Designing a minibinder against a Fremauxvirus structural protein

Our target is a structural protein from Fremauxvirus.

Target sequence: MAEDTTKILDEVKSGIGFSSTISENDVSFDGDLIPIIDGCLGELYQKGVGTPYPNRLMKNKRLTWDTFFGSDETHDRSDAILYVITKTKILFDPPLPATMNAMIEASREALWRAGVEFDIL

Starting binder sequence: SERRRRIREIIRRRIRSGESTLSDIARELERAAEEENFSSEDLEDAFDDDEFDELEEYVSERFLGKLRRYLRVLARRRREADDD

Structure prediction before any mutation:
């Protein structure tokens, strides 16, 4: 089976679409992104998704999804990952007013769906 | 230089219009840099100019700070490509 060794920070950088041309060694925006992402991970944990502090980017910049989810292979991670990417994009690179409400709703729905998914036995 | 004025024109027009996100501006600058062959110096020097002070009427200092950091990254990438 494949272990998801993808670093959370790298996937979020790719997912928000800011620039795929920035090398993975580029740290210029890490200070802006890490607090936002850690907030999202904390919100997921409050909904029963993932693991508690100290599995956060502030403590381990190379934190992977597998480490955050704590070896849970029984649940679909897609809504949780979508929540982290979408919420980070809203806060880091805010969409225009015409798109803002739709993105906020998508973020809220993804968080809710993630909580439901991880509550399934 | 002509390229520096071009970079500044892209930024001013996009910000003043209110119709572009930070990533929209970043993507246009990346495309223009490739198509018009902006040097790392052009990108860095466009940034060091007081000519952007009036843009604070349209976007936050935080937005402009992110844009300045983005241009620095783009300049660095183009400098590294020249080393190859």
């Amino acid at each position: 089976m494949a272990e998801d060794t993808t670093k959370i920070l790298d996937e979020v950088k790719s997912g928000i679409g800011f620039s795929s041309t920035i090398s993975e060694n580029d740290v210029s925006f890490d200070g802006d992104l890490i607090p936002i992402i850690d907030g999202c991970l904390g919100e997921l944990y409050q909904k029963g998704v993932g693991t508690p502090y100290p599995n956060r980017l502030m403590k381990n910049k190379r934190l992977t999804w597998d480490t955050f989810f704590g070896s849970d292979e029984t649940h679909d991670r897609s809504d949780a990952i979508l929540y982290v990417i979408t919420k980070t994009k809203i806060l880091f690179d805010p969409p225009l007013p015409a798109t803002m409400n739709a993105m906020i709703e998508a973020s809220r729905e993804a968080l809710w769906r993630a909580g439901v998914e991880f509550d399934i036995l | 230089s002509e390229r520096r004025r071009r970079i500044r024109e892209i930024i001013r027009r996009r910000i003043r219009s209110g119709e572009s996100t930070l990533s929209d501006i970043a993507r246009e600058l990346e495309r223009a840099a490739e198509e018009e062959n902006f040097s790392s110096e052009d990108l860095e020097d466009a940034f060091d100019d007081d000519e952007f002070d009036e843009l604070e009427e349209y976007v936050s200092e935080r937005f402009l700070g992110k844009l300045r950091r983005y241009l620095r990254v783009l300049a660095r990438r183009r400098r590294e490509a020249d080393d190859d």

All the structures here are computed models, so every effect on binding is a prediction rather than a measurement.

We begin with Y70F, in the binder's fifth helix, where the tyrosine rests against target F18. The variant is likely to bind more avidly than the starting design, and it becomes the parent, our name for the best design so far. The new ring lies against target T21, and binder E30 gains a hydrogen bond to the backbone of target S20. Shedding the hydroxyl may let the ring settle more comfortably into the interface.

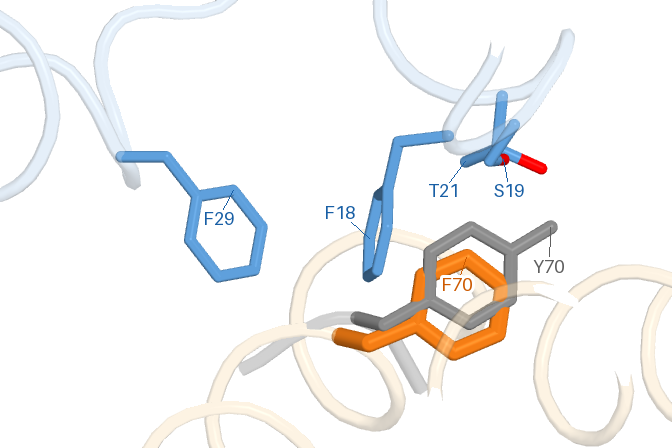
Y70F, with the old side chain in gray, the new one in orange, and target F18, S19, T21 and F29 in blue. Each close-up shows one of several predicted models, with close polar atoms joined by dashes; the description keeps to bonds found in a majority of the models.

Next is A26V, in the binder's second helix, where alanine touches target F18. After this swap, the model shows a gain in affinity over the parent, so we keep it. Valine holds on to F18 and also reaches target S19, probably filling space that alanine leaves empty.

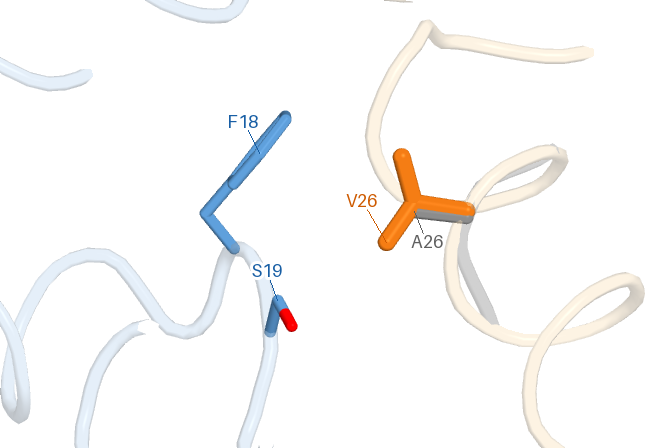
A26V beside target F18 and S19.

Back in the fifth helix, we try R77H, replacing an arginine that leans on target T21. Introduced into the parent, it produces no net change in predicted binding, and arginine stays. Histidine makes the same contact, which seems to be enough in this parent.

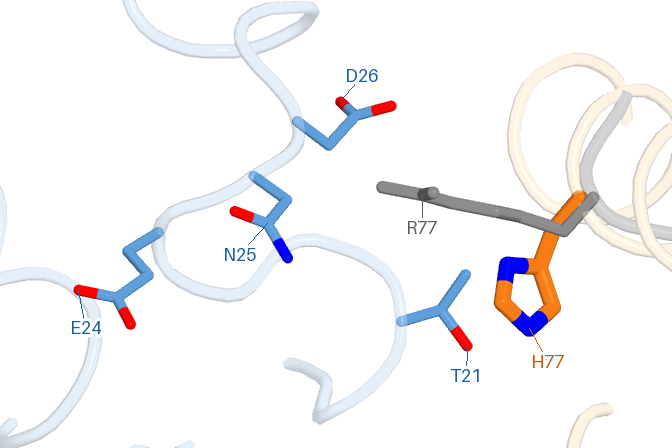
R77H with target T21, E24, N25 and D26.

In the same helix, R69K replaces an arginine that lies along target S28 and F29 and forms a salt bridge with D32. The swap is predicted to be neutral, and the parent stands. Lysine preserves those contacts and adds a hydrogen bond to the S28 backbone, while binder L74 meets target T21. Either long, positive side chain apparently does the job.

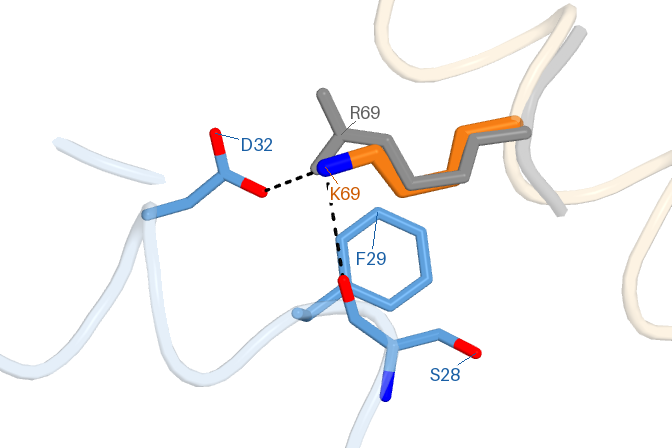
R69K with target S28, F29 and D32.

Now comes R27Q, in the second helix, where arginine hydrogen-bonds to the backbone of target G17. The prediction marks this variant as affinity-enhancing, and it becomes the parent. Glutamine bonds to the backbone of both G17 and F18, and binder R77 gains a salt bridge with target E24. An amide can both donate and accept hydrogen bonds, which may suit this exposed loop backbone.

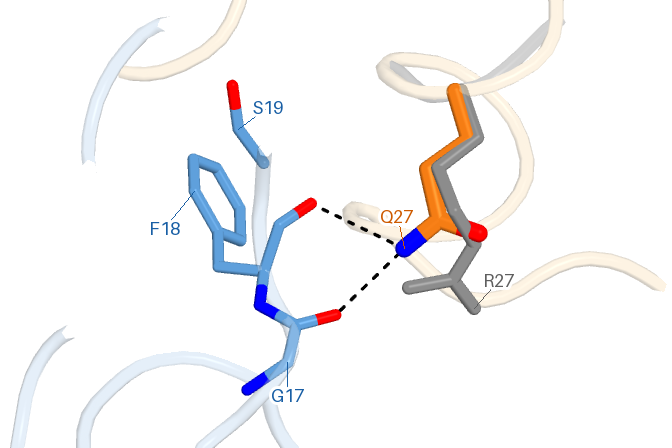
R27Q beside target G17, F18 and S19.

With R69N, we return to the arginine spanning target S28, F29 and D32. This variant is likely to bind far less avidly than the parent, and we drop it. The model cannot place the binder reliably, so there are no new contacts to read. Asparagine presumably lacks the reach and charge that arginine and lysine share.

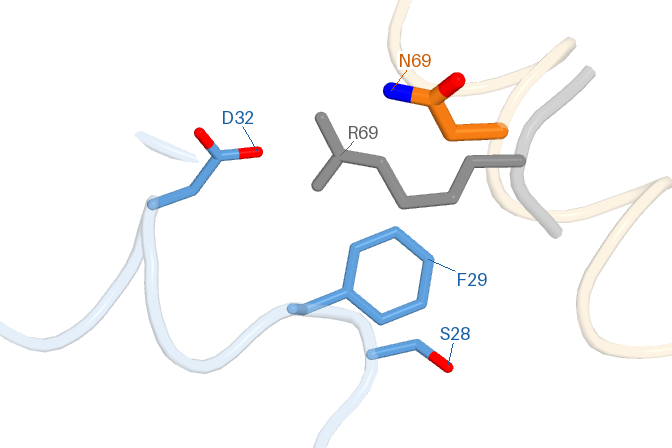
R69N with target S28, F29 and D32.

The next round is Q27V, replacing the glutamine bonded to the backbone of target G17 and F18. The binder is expected to show a large loss in affinity, so glutamine stays. Valine finds no lasting contact, and the bridge from binder R77 to target E24 disappears. Unlike arginine or glutamine, its side chain cannot hydrogen-bond, which is the likely problem.

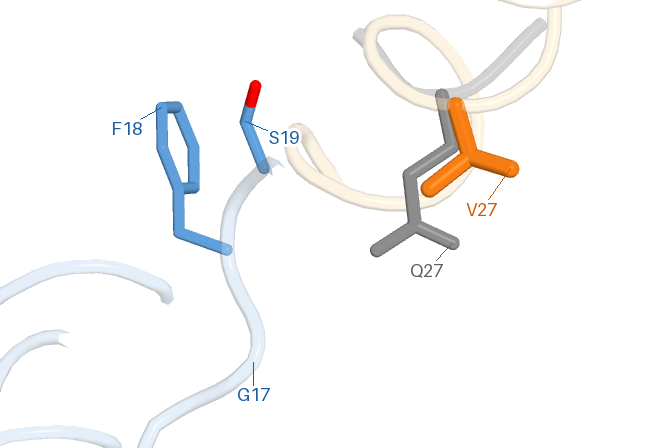
Q27V beside target G17, F18 and S19.

V73A trims a fifth-helix valine that sits against target I22 and D26. It produces no net change in computed binding, and we retain valine. Alanine only grazes target T21, I22, D26 and S28, suggesting that close packing here contributes little.

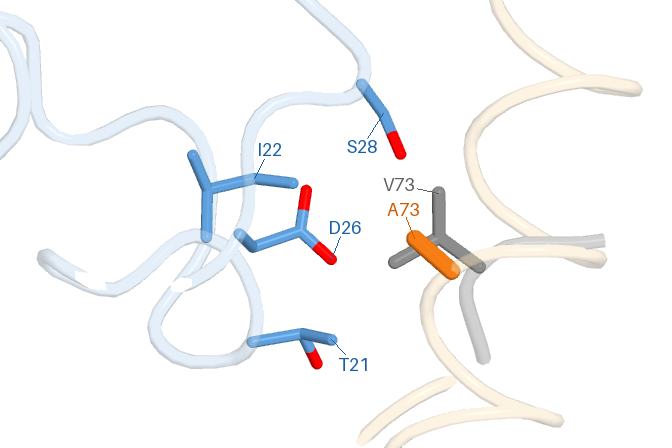
V73A among target T21, I22, D26 and S28.

Then we have V26Q, at the valine nestled against target F18 and S19. The substitution sharply reduces predicted affinity and is discarded. No dependable bound arrangement emerges. Since alanine is workable and valine improves on it, glutamine may be too long or too polar for this spot.

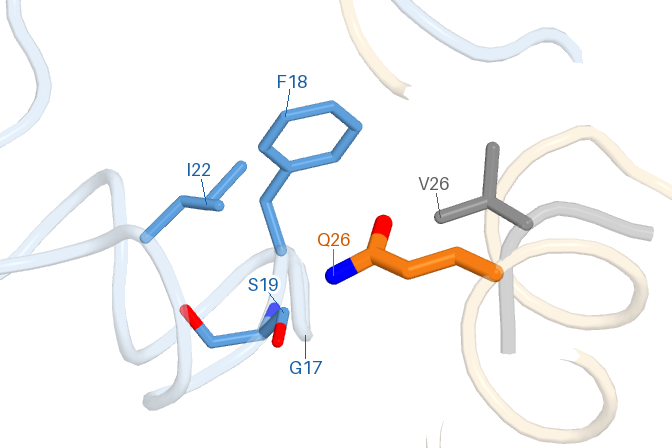
V26Q with target G17, F18, S19 and I22.

E19N changes a binder loop residue that just brushes target L96. The model classes it as strongly affinity-lowering, so glutamate remains. Asparagine brushes L96 too, yet binder V26 loses target S19, and binder Q27 loses its bonds to target G17 and F18. The local contact does not explain this, though the loop may help position the helix that follows.

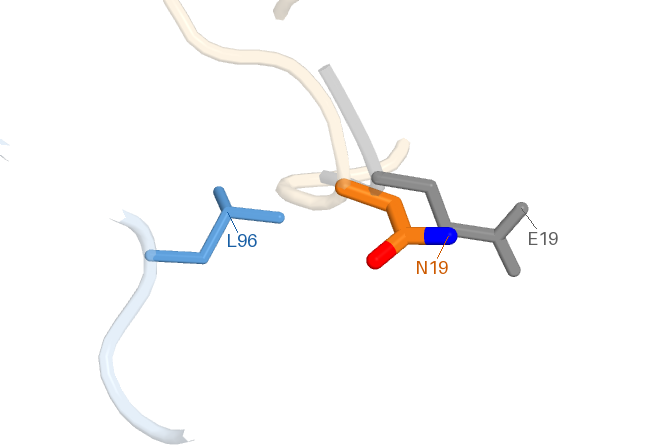
E19N near target L96.

In the fifth helix, R76E reverses the charge of an arginine paired with target D26. The variant is likely to bind much less avidly than the parent, and we set it aside. Glutamate makes no sustained contact, while the links from binder Q27 to target F18 and from binder R77 to target E24 also go. Losing the salt bridge probably hurts, and repulsion from D26 may add to it.

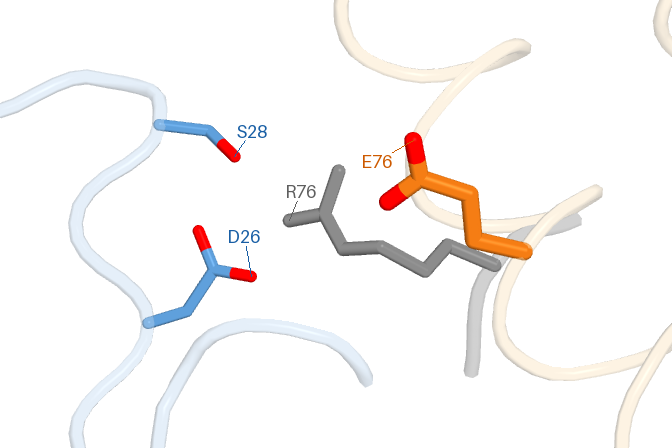
R76E with target D26 and S28.

We turn to S23H in the second helix. The serine touches target F18 and hydrogen-bonds to target D93 through both its side chain and its backbone. After the swap, the model shows a steep loss in affinity, and serine stays. Histidine keeps F18 and the backbone bond to D93, but trades the side-chain bond for contact and a hydrogen bond with target G17. Binder E30 and F70 pick up contacts, but V26 loses target S19 and Q27 loses its bonds to the target's backbone. The ring seems too bulky for this seat.

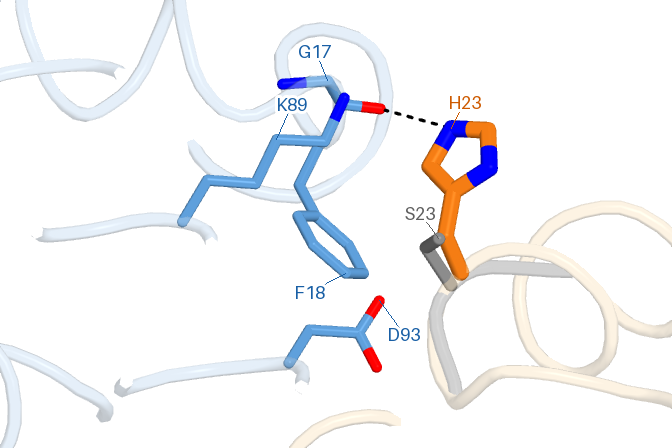
S23H with target G17, F18, K89 and D93.

F70Y restores the hydroxyl to a binder ring that, in the current parent, lies against target I22 and F29. Introduced here, it produces a large loss in predicted binding, so we keep phenylalanine. The model no longer settles on a trustworthy complex. The direction agrees with our first round, and a hydroxyl may be poorly accommodated among these nonpolar neighbors.

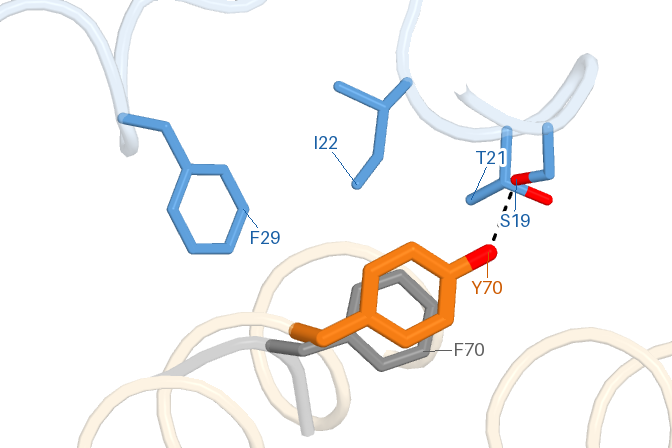
F70Y with target S19, T21, I22 and F29.

R76M puts a long, uncharged side chain in place of the arginine bridging to target D26. The substitution greatly reduces expected affinity and is not adopted. Methionine has no consistent partner, and binder E30 loses its packing against target S19. Taken with R76E, this suggests that the positive charge itself matters, beyond simply avoiding repulsion.

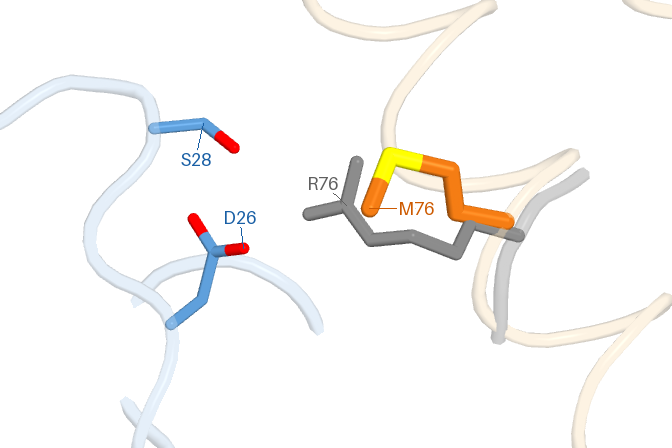
R76M with target D26 and S28.

Next door is R77K. By now this arginine leans on target T21, hydrogen-bonds to the backbone of T21 and E24, and forms a salt bridge with E24. The prediction marks the variant as strongly affinity-lowering, and arginine remains. Lysine bonds only to the backbone of target S20. Binder E30 also gains a bond to S20, while binder Q27 loses target F18. Arginine's broad, flat tip probably sustains a network that lysine cannot. Histidine was tolerated earlier, but it kept the T21 contact, and that parent lacked the E24 bridge.

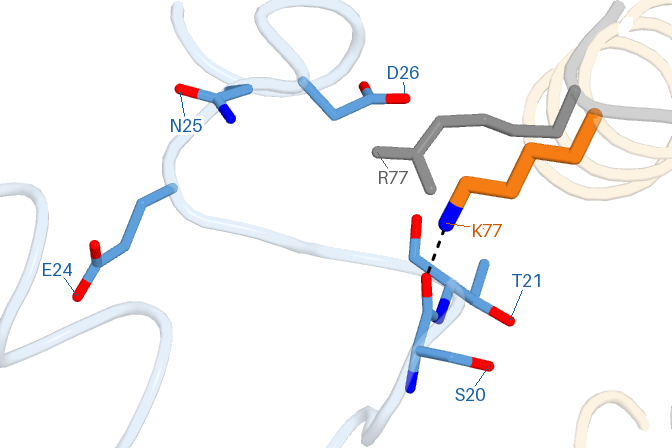
R77K with target S20, T21, E24, N25 and D26.

S23R revisits the serine that touches target F18 and bonds to D93. This variant is likely to bind far less avidly than the parent, and we leave it behind. Its placement on the target is too uncertain to interpret. Arginine could in principle pair with an aspartate, but as with histidine, there may be too little room.

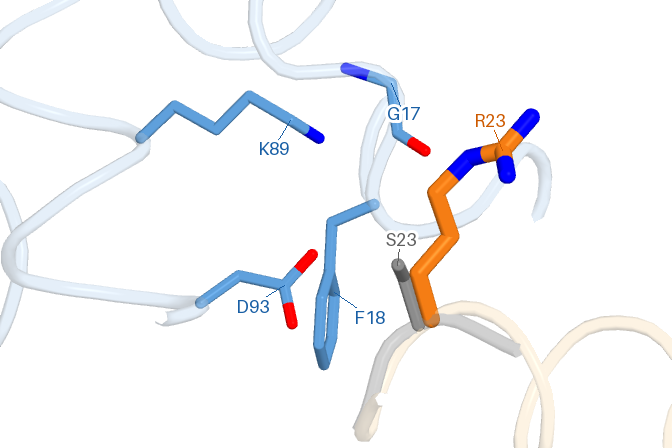
S23R laid onto the parent's pose, with target G17, F18, K89 and D93.

L74Y enlarges a fifth-helix leucine that only skims target T21. After the swap, the binder is expected to lose considerable affinity, so leucine stays. Tyrosine does press against T21, but binder Q27 loses its bond to target F18, and binder R77 its bridge to target E24. The extra bulk may nudge the binder away from more valuable contacts.

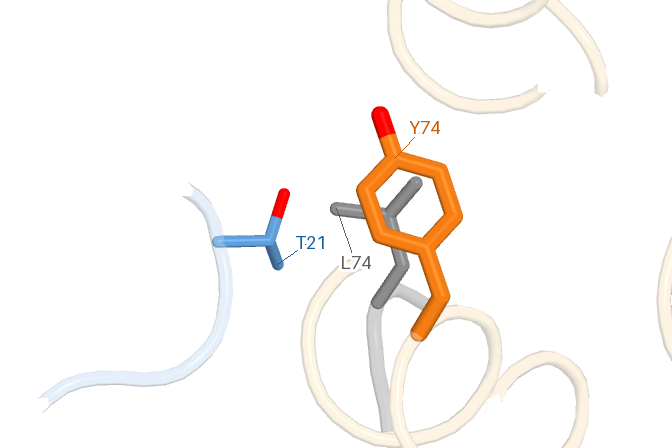
L74Y beside target T21.

The best design overall is therefore Y70F/A26V/R27Q. It is predicted to bind far better than the starting design, with a confidently modeled interface.

Final binder sequence: SERRRRIREIIRRRIRSGESTLSDIVQELERAAEEENFSSEDLEDAFDDDEFDELEEYVSERFLGKLRRFLRVLARRRREADDD

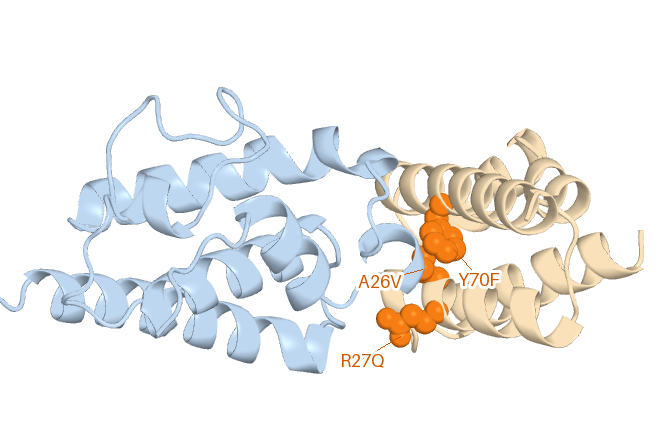
The final complex, with the target in pale blue, the binder in pale orange, and the side chains that differ from the start as orange spheres.

So what does this target want? Along the binder's second helix, the predictions favor a close fit to the target's G17 to S19 loop: a small serine at 23 that also bonds to target D93, a compact nonpolar valine at 26, and a hydrogen-bonding glutamine at 27. Along the fifth helix, they favor phenylalanine at 70 against target I22 and F29, with positive charges facing the target's acids. That means arginine or lysine at 69 for D32, arginine at 76 for D26, and arginine at 77 for E24. Position 73 accepts either valine or alanine. Binder T21, L22, E30 and K66 also contact the target, but no round tests them.

The predictions argue against bulky residues at binder positions 23 and 74, glutamine at 26, valine at 27 and tyrosine at 70. They also disfavor removing the positive charge at 69 or 76, lysine at 77, and asparagine in place of the loop's E19. Above all, they favor swaps that fit their own site while leaving the binder's hydrogen bonds and salt bridges to the target intact.